# A nanobody against odorant binding protein 5

The target is odorant binding protein 5 from Chrysopinae.

Target sequence: MKNFITLCVIAAAFCIVQNQAKITAEQQKTFKQRSEECKTETKVDPQLIENVKKGEAVSSDDFKAYAICLTKRLQLLNDAGDVNMEKALSLLPAGEDKAAAQKSLEKCQNIKVDELNNTKFLRSLCIYKEFKGIL

Starting nanobody, numbered sequentially rather than by an antibody scheme: EVQLQASGGGLVQPGGSLRLSCAASGIMDLIGSVSWYRQAPGKQREVVATIRDDGSTNYQDSVEGRFTISRDMAKNTVYLQMNSLKPEDTAVYFCNARPLYLDSLDYWGQGTQVTVSS

The two are predicted to dock like this:
């Protein structure tokens, strides 16, 4: 009884912290809308997106195009591949450490590889990792 | 700029050890897997060992138990510890990295020569 109550209190506090770290309902609606637009634009198989959410790798260049489209339509990455720091920081929920997030997002801007679309993809992935827990 | 830097090759006697290093310039947390390949003279390039972001590993049968792949996230480096080296391990060794979630994109490091001879 006592250990179960203690575990429930700890779990409840952990759940409350996790819920406070979510983006707003309005932001979630915008994300879903842009995601649907990008699925249509890139013709990516929605099953590939679900597989990636489970942590699986996919072989499709349509997924690369989808990821780039999504960060562009969310105004997080422009056509030149530049990270919109101000927009990205504005999406952070209350209680997130904005200075730490800015440092992490600056790493995203510093990524550069041989081809612009691959640079955009890696920067999009970097941004996604920063927001993964709050979507 | 993303660059893979492979190092640690050399000449060693049979039964000896070498440790290869593959450094990824500040992007290791975006990497889904790192593999070591080798290419012996006149042979096709073959995968030797793989480590994934979840820590799981796979080895070619001929090296299992002798080679160990590992990752140091603080140093952004993947290692291949090669023990009990044999002449048939003589090859140029290459590291290959694939990002999270997309395995059709990869990056290669430069090769490092490993020579095992008495």
């Amino acid at each position: 009884m006592k250990n179960f109550i203690t575990l429930c209190v700890i779990a409840a506090a952990f759940c409350i912290v996790q819920n406070q770290a979510k983006i707003t309902a309005e932001q979630q609606k915008t994300f879903k809308q842009r995601s649907e637009e990008c699925k249509t634009e890139t013709k990516v198989d929605p099953q590939l997106i679900e597989n990636v959410k489970k942590g699986e790798a996919v072989s499709s260049d349509d997924f690369k195009a989808y990821a780039i489209c999504l960060t562009k339509r969310l105004q997080l990455l422009n056509d030149a591949g530049d990270v919109n720091m101000e927009k990205a920081l504005s999406l952070l929920p209350a209680g997130e450490d904005k200075a730490a997030a800015q440092k992490s997002l600056e790493k995203c801007q510093n990524i550069k590889v041989d081809e612009l679309n691959n640079t955009k993809f890696l920067r999009s992935l970097c941004i996604y990792k920063e927001f993964k827990g709050i979507l | 700029e993303v660059q893979l830097q492979a190092s640690g090759g050399g000449l060693v006697q049979p039964g000896g050890s070498l440790r290869l290093s593959c450094a990824a310039s500040g992007i290791m947390d975006l990497i889904g897997s790192v593999s070591w390949y080798r290419q012996a003279p006149g042979k096709q390039r073959e995968v030797v060992a793989t480590i994934r972001d979840d820590g799981s590993t796979n080895y070619q049968d001929s090296v299992e138990g002798r080679f160990t792949i590992s990752r140091d996230m603080a140093k952004n480096t993947v290692y291949l510890q090669m023990n009990s080296l044999k002449p048939e391990d003589t090859a140029v060794y290459f590291c290959n990295a694939r990002p999270l979630y997309l395995d059709s994109l990869d990056y290669w490091g430069q090769g490092t020569q490993v020579t095992v001879s008495s």

All structures and changes in binding described here are computed predictions, not measurements.

## 1. Pro99Leu and Tyr101Met

With Pro99Leu and Tyr101Met in the binder's CDR3, the complex is predicted to form far less readily. In the parent, Pro99 rests against target Phe121 and Leu122. Tyr101 lies against target Val52, Gly55, Leu125 and Tyr128, and shares a backbone hydrogen bond with Val58. The candidate has no reliable pose. Both replacements are hydrophobic, so the loss may lie in proline's stiffness, tyrosine's broad ring, or both.

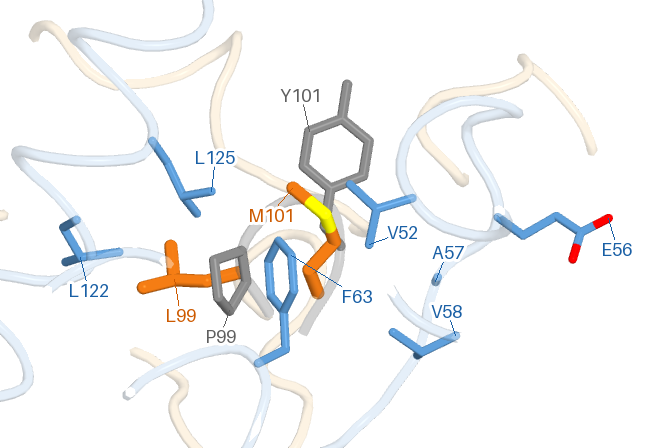
Pro99Leu and Tyr101Met near target Val52, Val58, Leu122 and Leu125, with old side chains gray, new ones orange and target residues blue. Dashes in these pictures mark polar contacts in a single prediction; only those that persist from model to model count as bonds in the text.

## 2. Pro99Arg

The binder bearing Pro99Arg is predicted to underperform the parent by a wide margin, and cannot be placed with confidence. Arginine probably loosens the loop while bringing a charge to the nonpolar side chains of target Phe121 and Leu122.

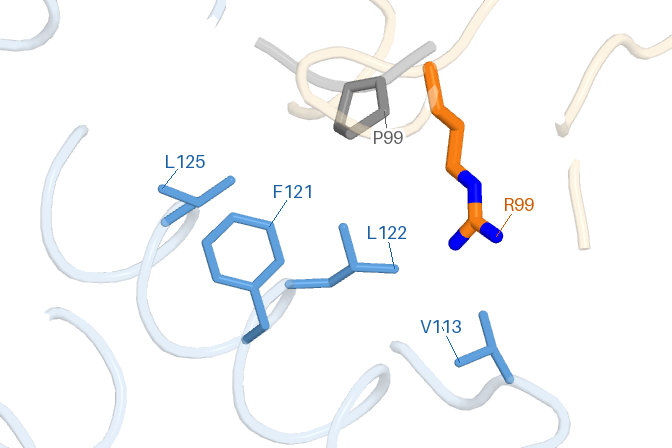
Pro99Arg beside target Phe121, Leu122 and Leu125.

## 3. Ile27Ser, Asp29Gly, Leu30Pro and Leu100Val

The variant with Ile27Ser, Asp29Gly and Leu30Pro in CDR1 and Leu100Val in CDR3 is expected to bind much worse. The parent's Ile27 only grazes target Ile111, but Asp29 forms a salt bridge with target Lys107 and a backbone hydrogen bond to Lys129. Binder Leu30 covers target Ile111, Leu125 and Cys126, and binder Leu100 also meets Leu125. No dependable pose emerges. Smaller side chains may strip away packing, though no single mutation can be blamed.

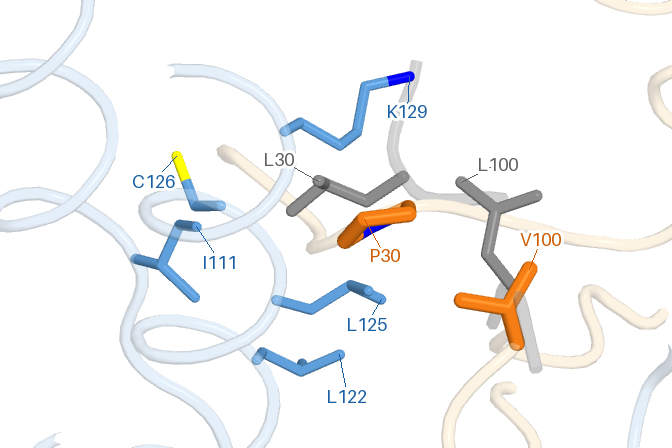
Leu30Pro and Leu100Val laid onto the parent's pose, near target Ile111, Leu125 and Cys126.

## 4. Ile27Val and Asp29Arg

The modelled binding of the Ile27Val, Asp29Arg variant falls far short of the parent's, and its pose is uncertain. Valine trims a marginal contact, whereas arginine puts a positive charge where aspartate paired with target Lys107. Repulsion is a plausible cause, but the mutations are not separated.

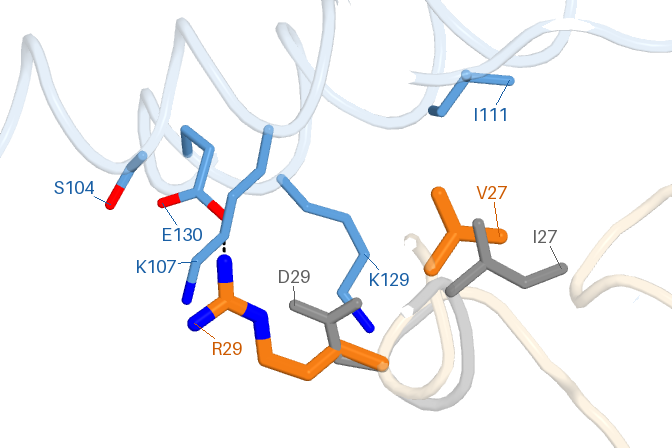
Ile27Val and Asp29Arg near target Lys107, Ile111 and Lys129.

## 5. Leu102Lys and Asp103Ser

The predicted effect of Leu102Lys and Asp103Ser on affinity is strongly detrimental. In the parent's CDR3, Leu102 sits among target Val58, Lys64 and Phe121, while Asp103 touches target Ala57 and hydrogen-bonds to Val58 and Ser59. The candidate finds no settled pose. A lysine would plausibly be unwelcome between hydrophobic groups and another lysine.

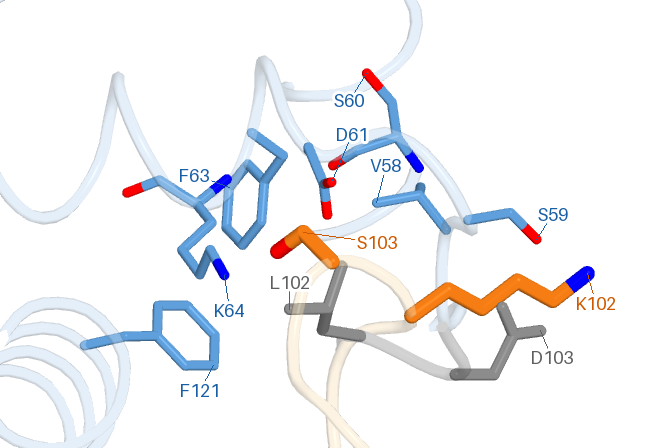
Leu102Lys and Asp103Ser laid onto the parent's pose, near target Val58, Ser59, Lys64 and Phe121.

## 6. Leu102Tyr

With Leu102Tyr, the complex is predicted to form more readily. Tyrosine keeps leucine's partners, extends to target Ser59, Ser60 and Phe63, and hydrogen-bonds to the Ser60 backbone. An aromatic ring with a polar tip seems to suit this partly hydrophobic, partly polar site.

Elsewhere, binder Leu30 and Leu105 gain contact with target Leu122. Binder Leu30, Pro99 and Asp103 lose their links to target Cys126, Phe121 and Ser59, respectively. This candidate becomes the parent.

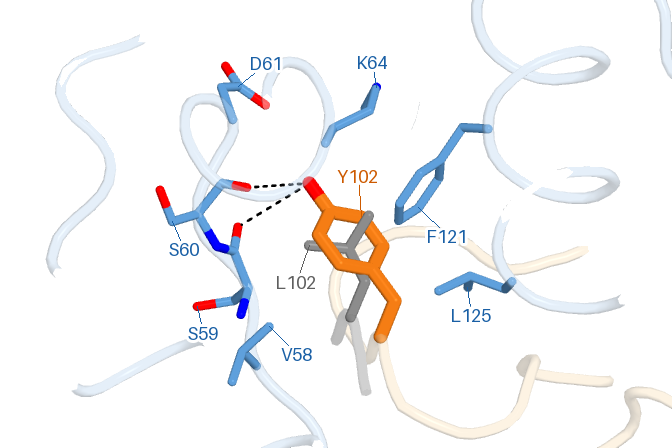
Leu102Tyr among target Val58, Ser60, Lys64 and Phe121.

## 7. Tyr101Leu, Tyr102Ser, Asp103Arg and Leu105Phe

The binder bearing Tyr101Leu, Tyr102Ser, Asp103Arg and Leu105Phe is predicted to do far worse than the parent. Both tyrosines are lost, along with the acid at 103 and the leucine lying against target Asn118 and Leu122. No credible pose remains. Removing two well-packed rings is a likely contributor, although the individual effects are unknown.

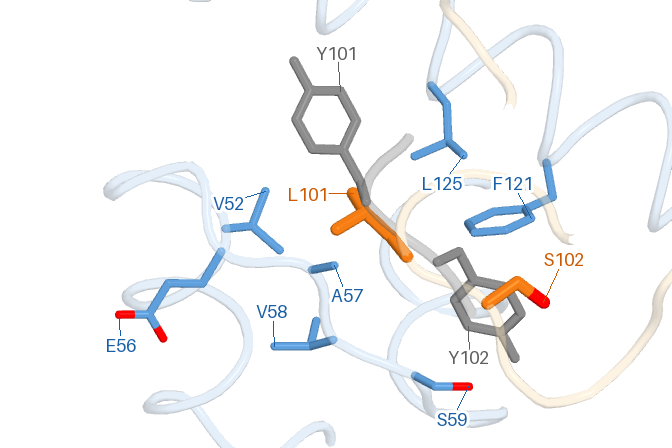
Tyr101Leu and Tyr102Ser near target Val52, Val58, Phe121 and Leu125.

## 8. Gly26Thr, Asp29Glu, Leu100Phe and Tyr107Val

The Gly26Thr, Asp29Glu, Leu100Phe, Tyr107Val variant is expected to bind much more weakly. In the parent, Gly26 skims target residues 110 to 112, Asp29 pairs with target Lys107, Leu100 now leans on target Lys129, and Tyr107 covers target Val113 and Leu122. The first three positions grow and the last shrinks, so crowding and lost packing are both possible. Without a trustworthy pose, the cause stays open.

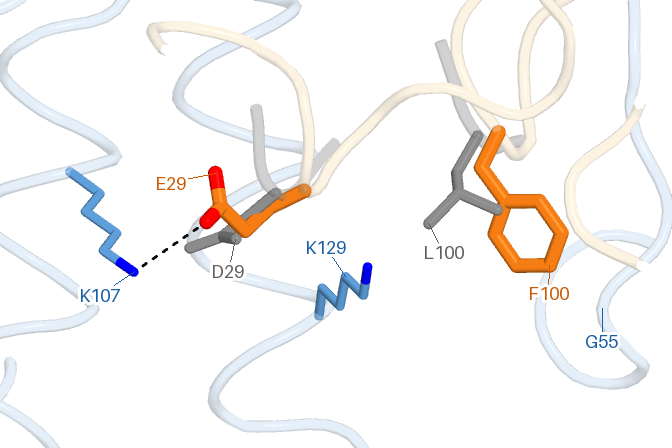
Asp29Glu and Leu100Phe near target Gly55, Lys107 and Lys129.

## 9. Arg52Thr

The Arg52Thr variant's computed binding parallels the parent's. Neither side chain at this CDR2 position holds a steady contact with the target, which probably explains the indifference. Binder Glu1 and Leu30 pick up target Lys112 and Cys126, respectively, while Tyr102 leaves target Phe63. The parent is retained.

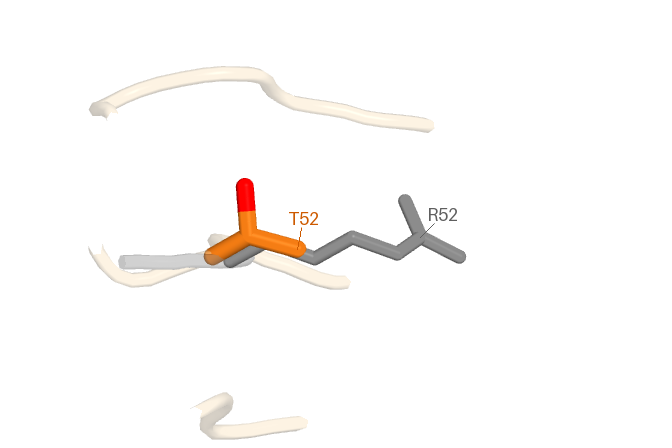
Arg52Thr, with no target residue near enough to draw.

## 10. Ile31Phe, Asp53Ser, Asp54Ser and Tyr101Gly

The predicted effect of Ile31Phe, Asp53Ser, Asp54Ser and Tyr101Gly on affinity is beneficial. The pose shifts. Position 101 gives up its ring contacts and hydrogen bonds to target Val58 and Lys132, and the glycine instead bonds backbone to backbone with target Ser60. Binder Tyr102 takes up a backbone bond with Val58. In CDR2, Ser54 now rests on target Gly55 and Ser53 brushes it, where the aspartates made no steady contact. Position 31 in CDR1 stays unengaged.

Binder Asp29 loses its salt bridge and hydrogen bond, so these appear dispensable in the new pose. Smaller residues may let the backbones approach, but the credit belongs to the set. All four mutations pass into the new parent.

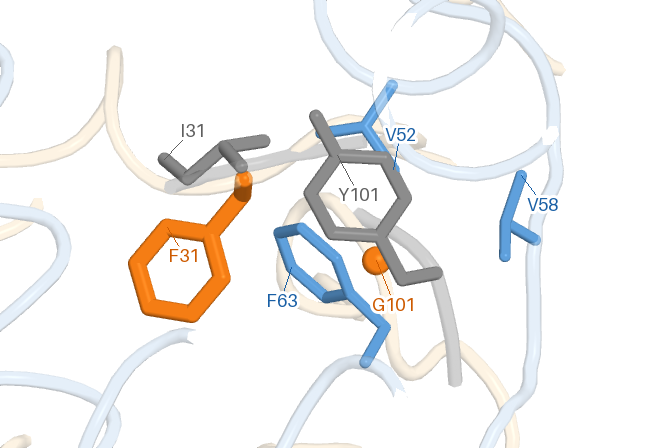
Tyr101Gly and Ile31Phe, with the old binder laid onto the new pose and target Val52, Val58 and Phe63 drawn.

## 11. Asp103Ser

With Asp103Ser, the complex is predicted to form about as readily as before. Serine preserves the backbone bond with target Val58 and adds one from its own backbone to Ser59, while binder Tyr102 loses contact with Ser59. A position that works through its main chain can plausibly do without its charge. The parent stands.

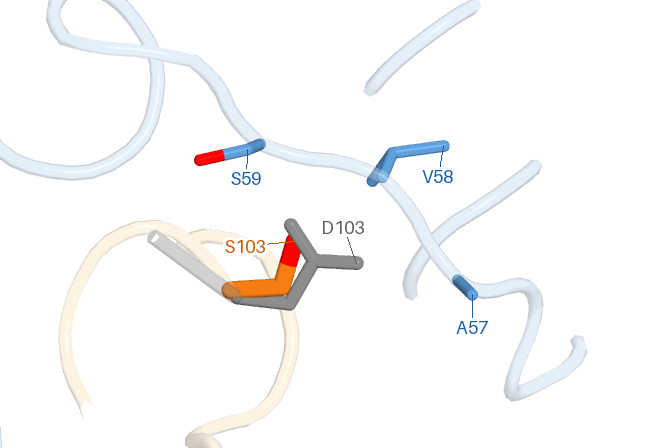
Asp103Ser beside target Ala57, Val58 and Ser59.

## 12. Gly101Pro

The binder bearing Gly101Pro is predicted to underperform the parent severely. In a shifted pose, proline meets target Ala57 and the backbone bond to Ser60 disappears. Neighbouring Tyr102 also loses its hold on target Ser60 and Asp61. Proline lacks an amide hydrogen and restricts backbone angles, and either property could disrupt this pairing.

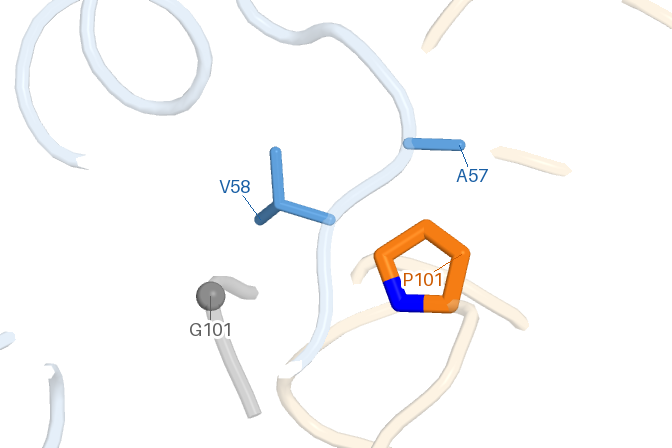
Gly101Pro near target Ala57 and Val58, with the old binder laid onto the new pose.

## 13. Asp29Arg, Leu30Phe, Tyr102Ser and Asp103Gly

The Asp29Arg, Leu30Phe, Tyr102Ser, Asp103Gly variant is expected to bind far worse, and its placement is unresolved. The parent's Asp29 is now marginal, but Leu30 lies against target Leu125 and Cys126. Tyr102 spans target Ser59, Ser60, Asp61, Lys64 and Phe121, hydrogen-bonding to Asp61. Serine is unlikely to fill that space, and extra bulk at 30 or flexibility at 103 may add to the loss.

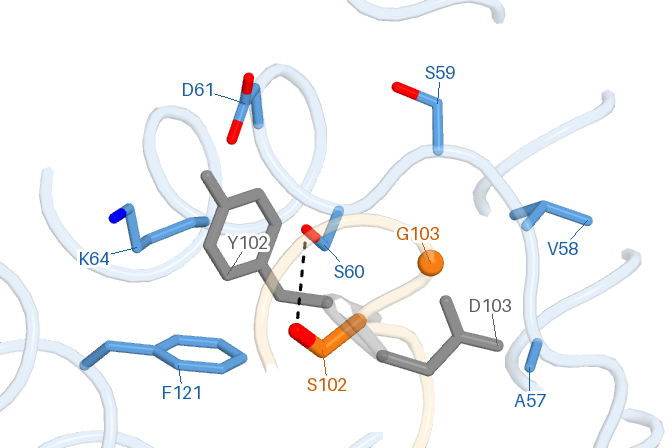
Tyr102Ser and Asp103Gly near target Val58, Asp61, Lys64 and Phe121.

## 14. Arg52Thr and Asp103Ser

The modelled binding of the Arg52Thr, Asp103Ser variant surpasses the parent's. Ser103 makes the backbone bonds seen in candidate 11, and its side chain now also bonds to the backbone of target Val58. Arg52 grazes target Gly55 and Ala57 in the parent, whereas Thr52 grazes only Gly55.

Each mutation alone is about neutral, although Arg52Thr is tried singly only on an earlier parent. Removing the long arginine may let serine settle against the target loop. Both mutations are carried forward.

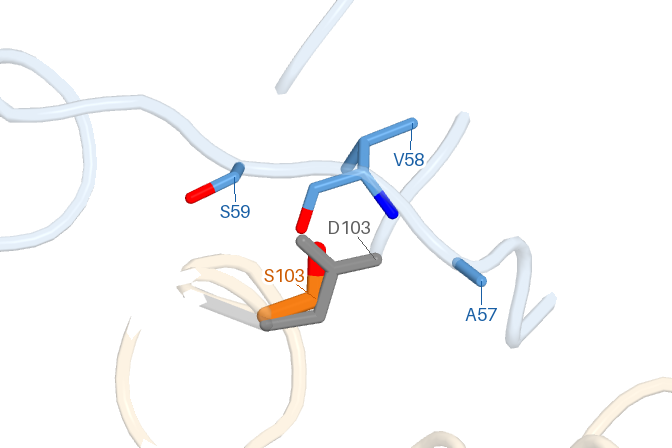
Asp103Ser alongside target Ala57, Val58 and Ser59.

## 15. Ser33Arg

The predicted effect of Ser33Arg on affinity is sharply detrimental. Neither residue at this CDR1 position steadily touches the target. Binder Ser104, however, loses its hydrogen bonds to target Ser59, while Ser53 gains one to target Gly55. Arginine may disturb CDR3 indirectly, but the contacts do not fully explain so large a loss.

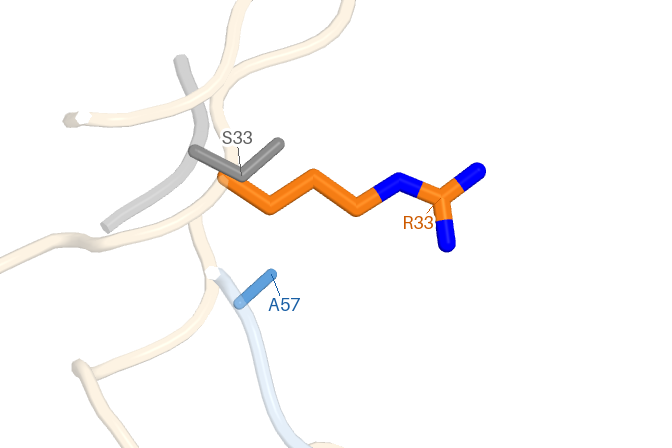
Ser33Arg with target Ala57.

## 16. Ser54Thr and Pro99His

With Ser54Thr and Pro99His, the complex is predicted to form much less readily. Thr54 lacks the backbone bond that serine makes with target Gly55, and His99 keeps target Leu122 but loses Phe121. Binder Gly101 and Ser103 also lose their bonds to target Ser60 and Ser59, respectively. Together with candidates 1 and 2, this suggests that Pro99 shapes CDR3, though Thr54 may share the blame.

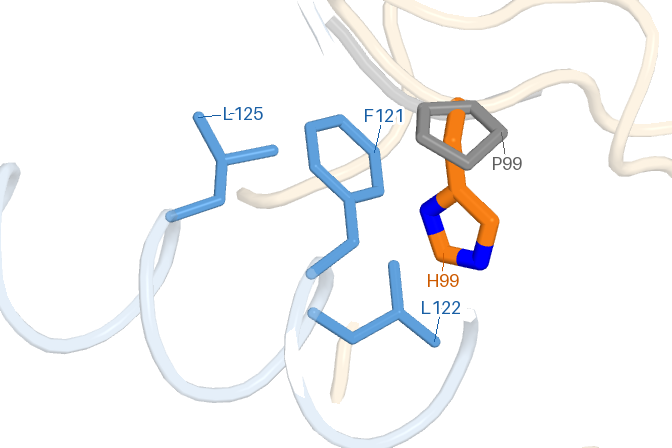
Pro99His beside target Phe121, Leu122 and Leu125.

## What the target favors

Candidate 14 is the best design overall and is predicted to bind far better than the starting nanobody. It carries Ile31Phe, Arg52Thr, Asp53Ser, Asp54Ser, Tyr101Gly, Leu102Tyr and Asp103Ser.

Final sequence: EVQLQASGGGLVQPGGSLRLSCAASGIMDLFGSVSWYRQAPGKQREVVATITSSGSTNYQDSVEGRFTISRDMAKNTVYLQMNSLKPEDTAVYFCNARPLGYSSLDYWGQGTQVTVSS

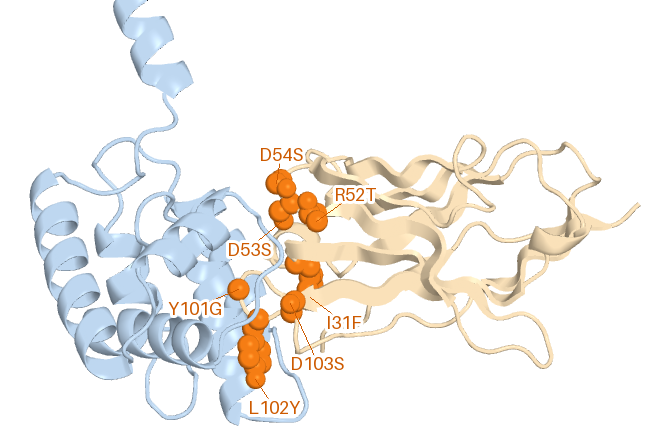
The final complex, with the target pale blue, the binder pale orange and side chains that differ from the start as orange spheres.

The predictions favor a CDR3 that hydrogen-bonds along the target loop from Val58 to Ser60, using glycine at 101 and small polar residues at 103 and 104. Tyrosine at 102 reaches both polar Asp61 and hydrophobic Phe121 on the target. Small neutral residues at binder positions 52 to 54 appear to suit target Gly55, although their benefit is seen only in combination.

On the target surface formed by Ile111, Val113 and the helical residues from Asn118 to Lys129, the models favor hydrophobic packing by binder Ile27, Leu30, Pro99, Leu105 and Tyr107. They disfavor replacing Pro99, or placing proline at 101 or arginine at 33. Combinations that put arginine at 29, or lysine or serine at 102, are also predicted to bind poorly.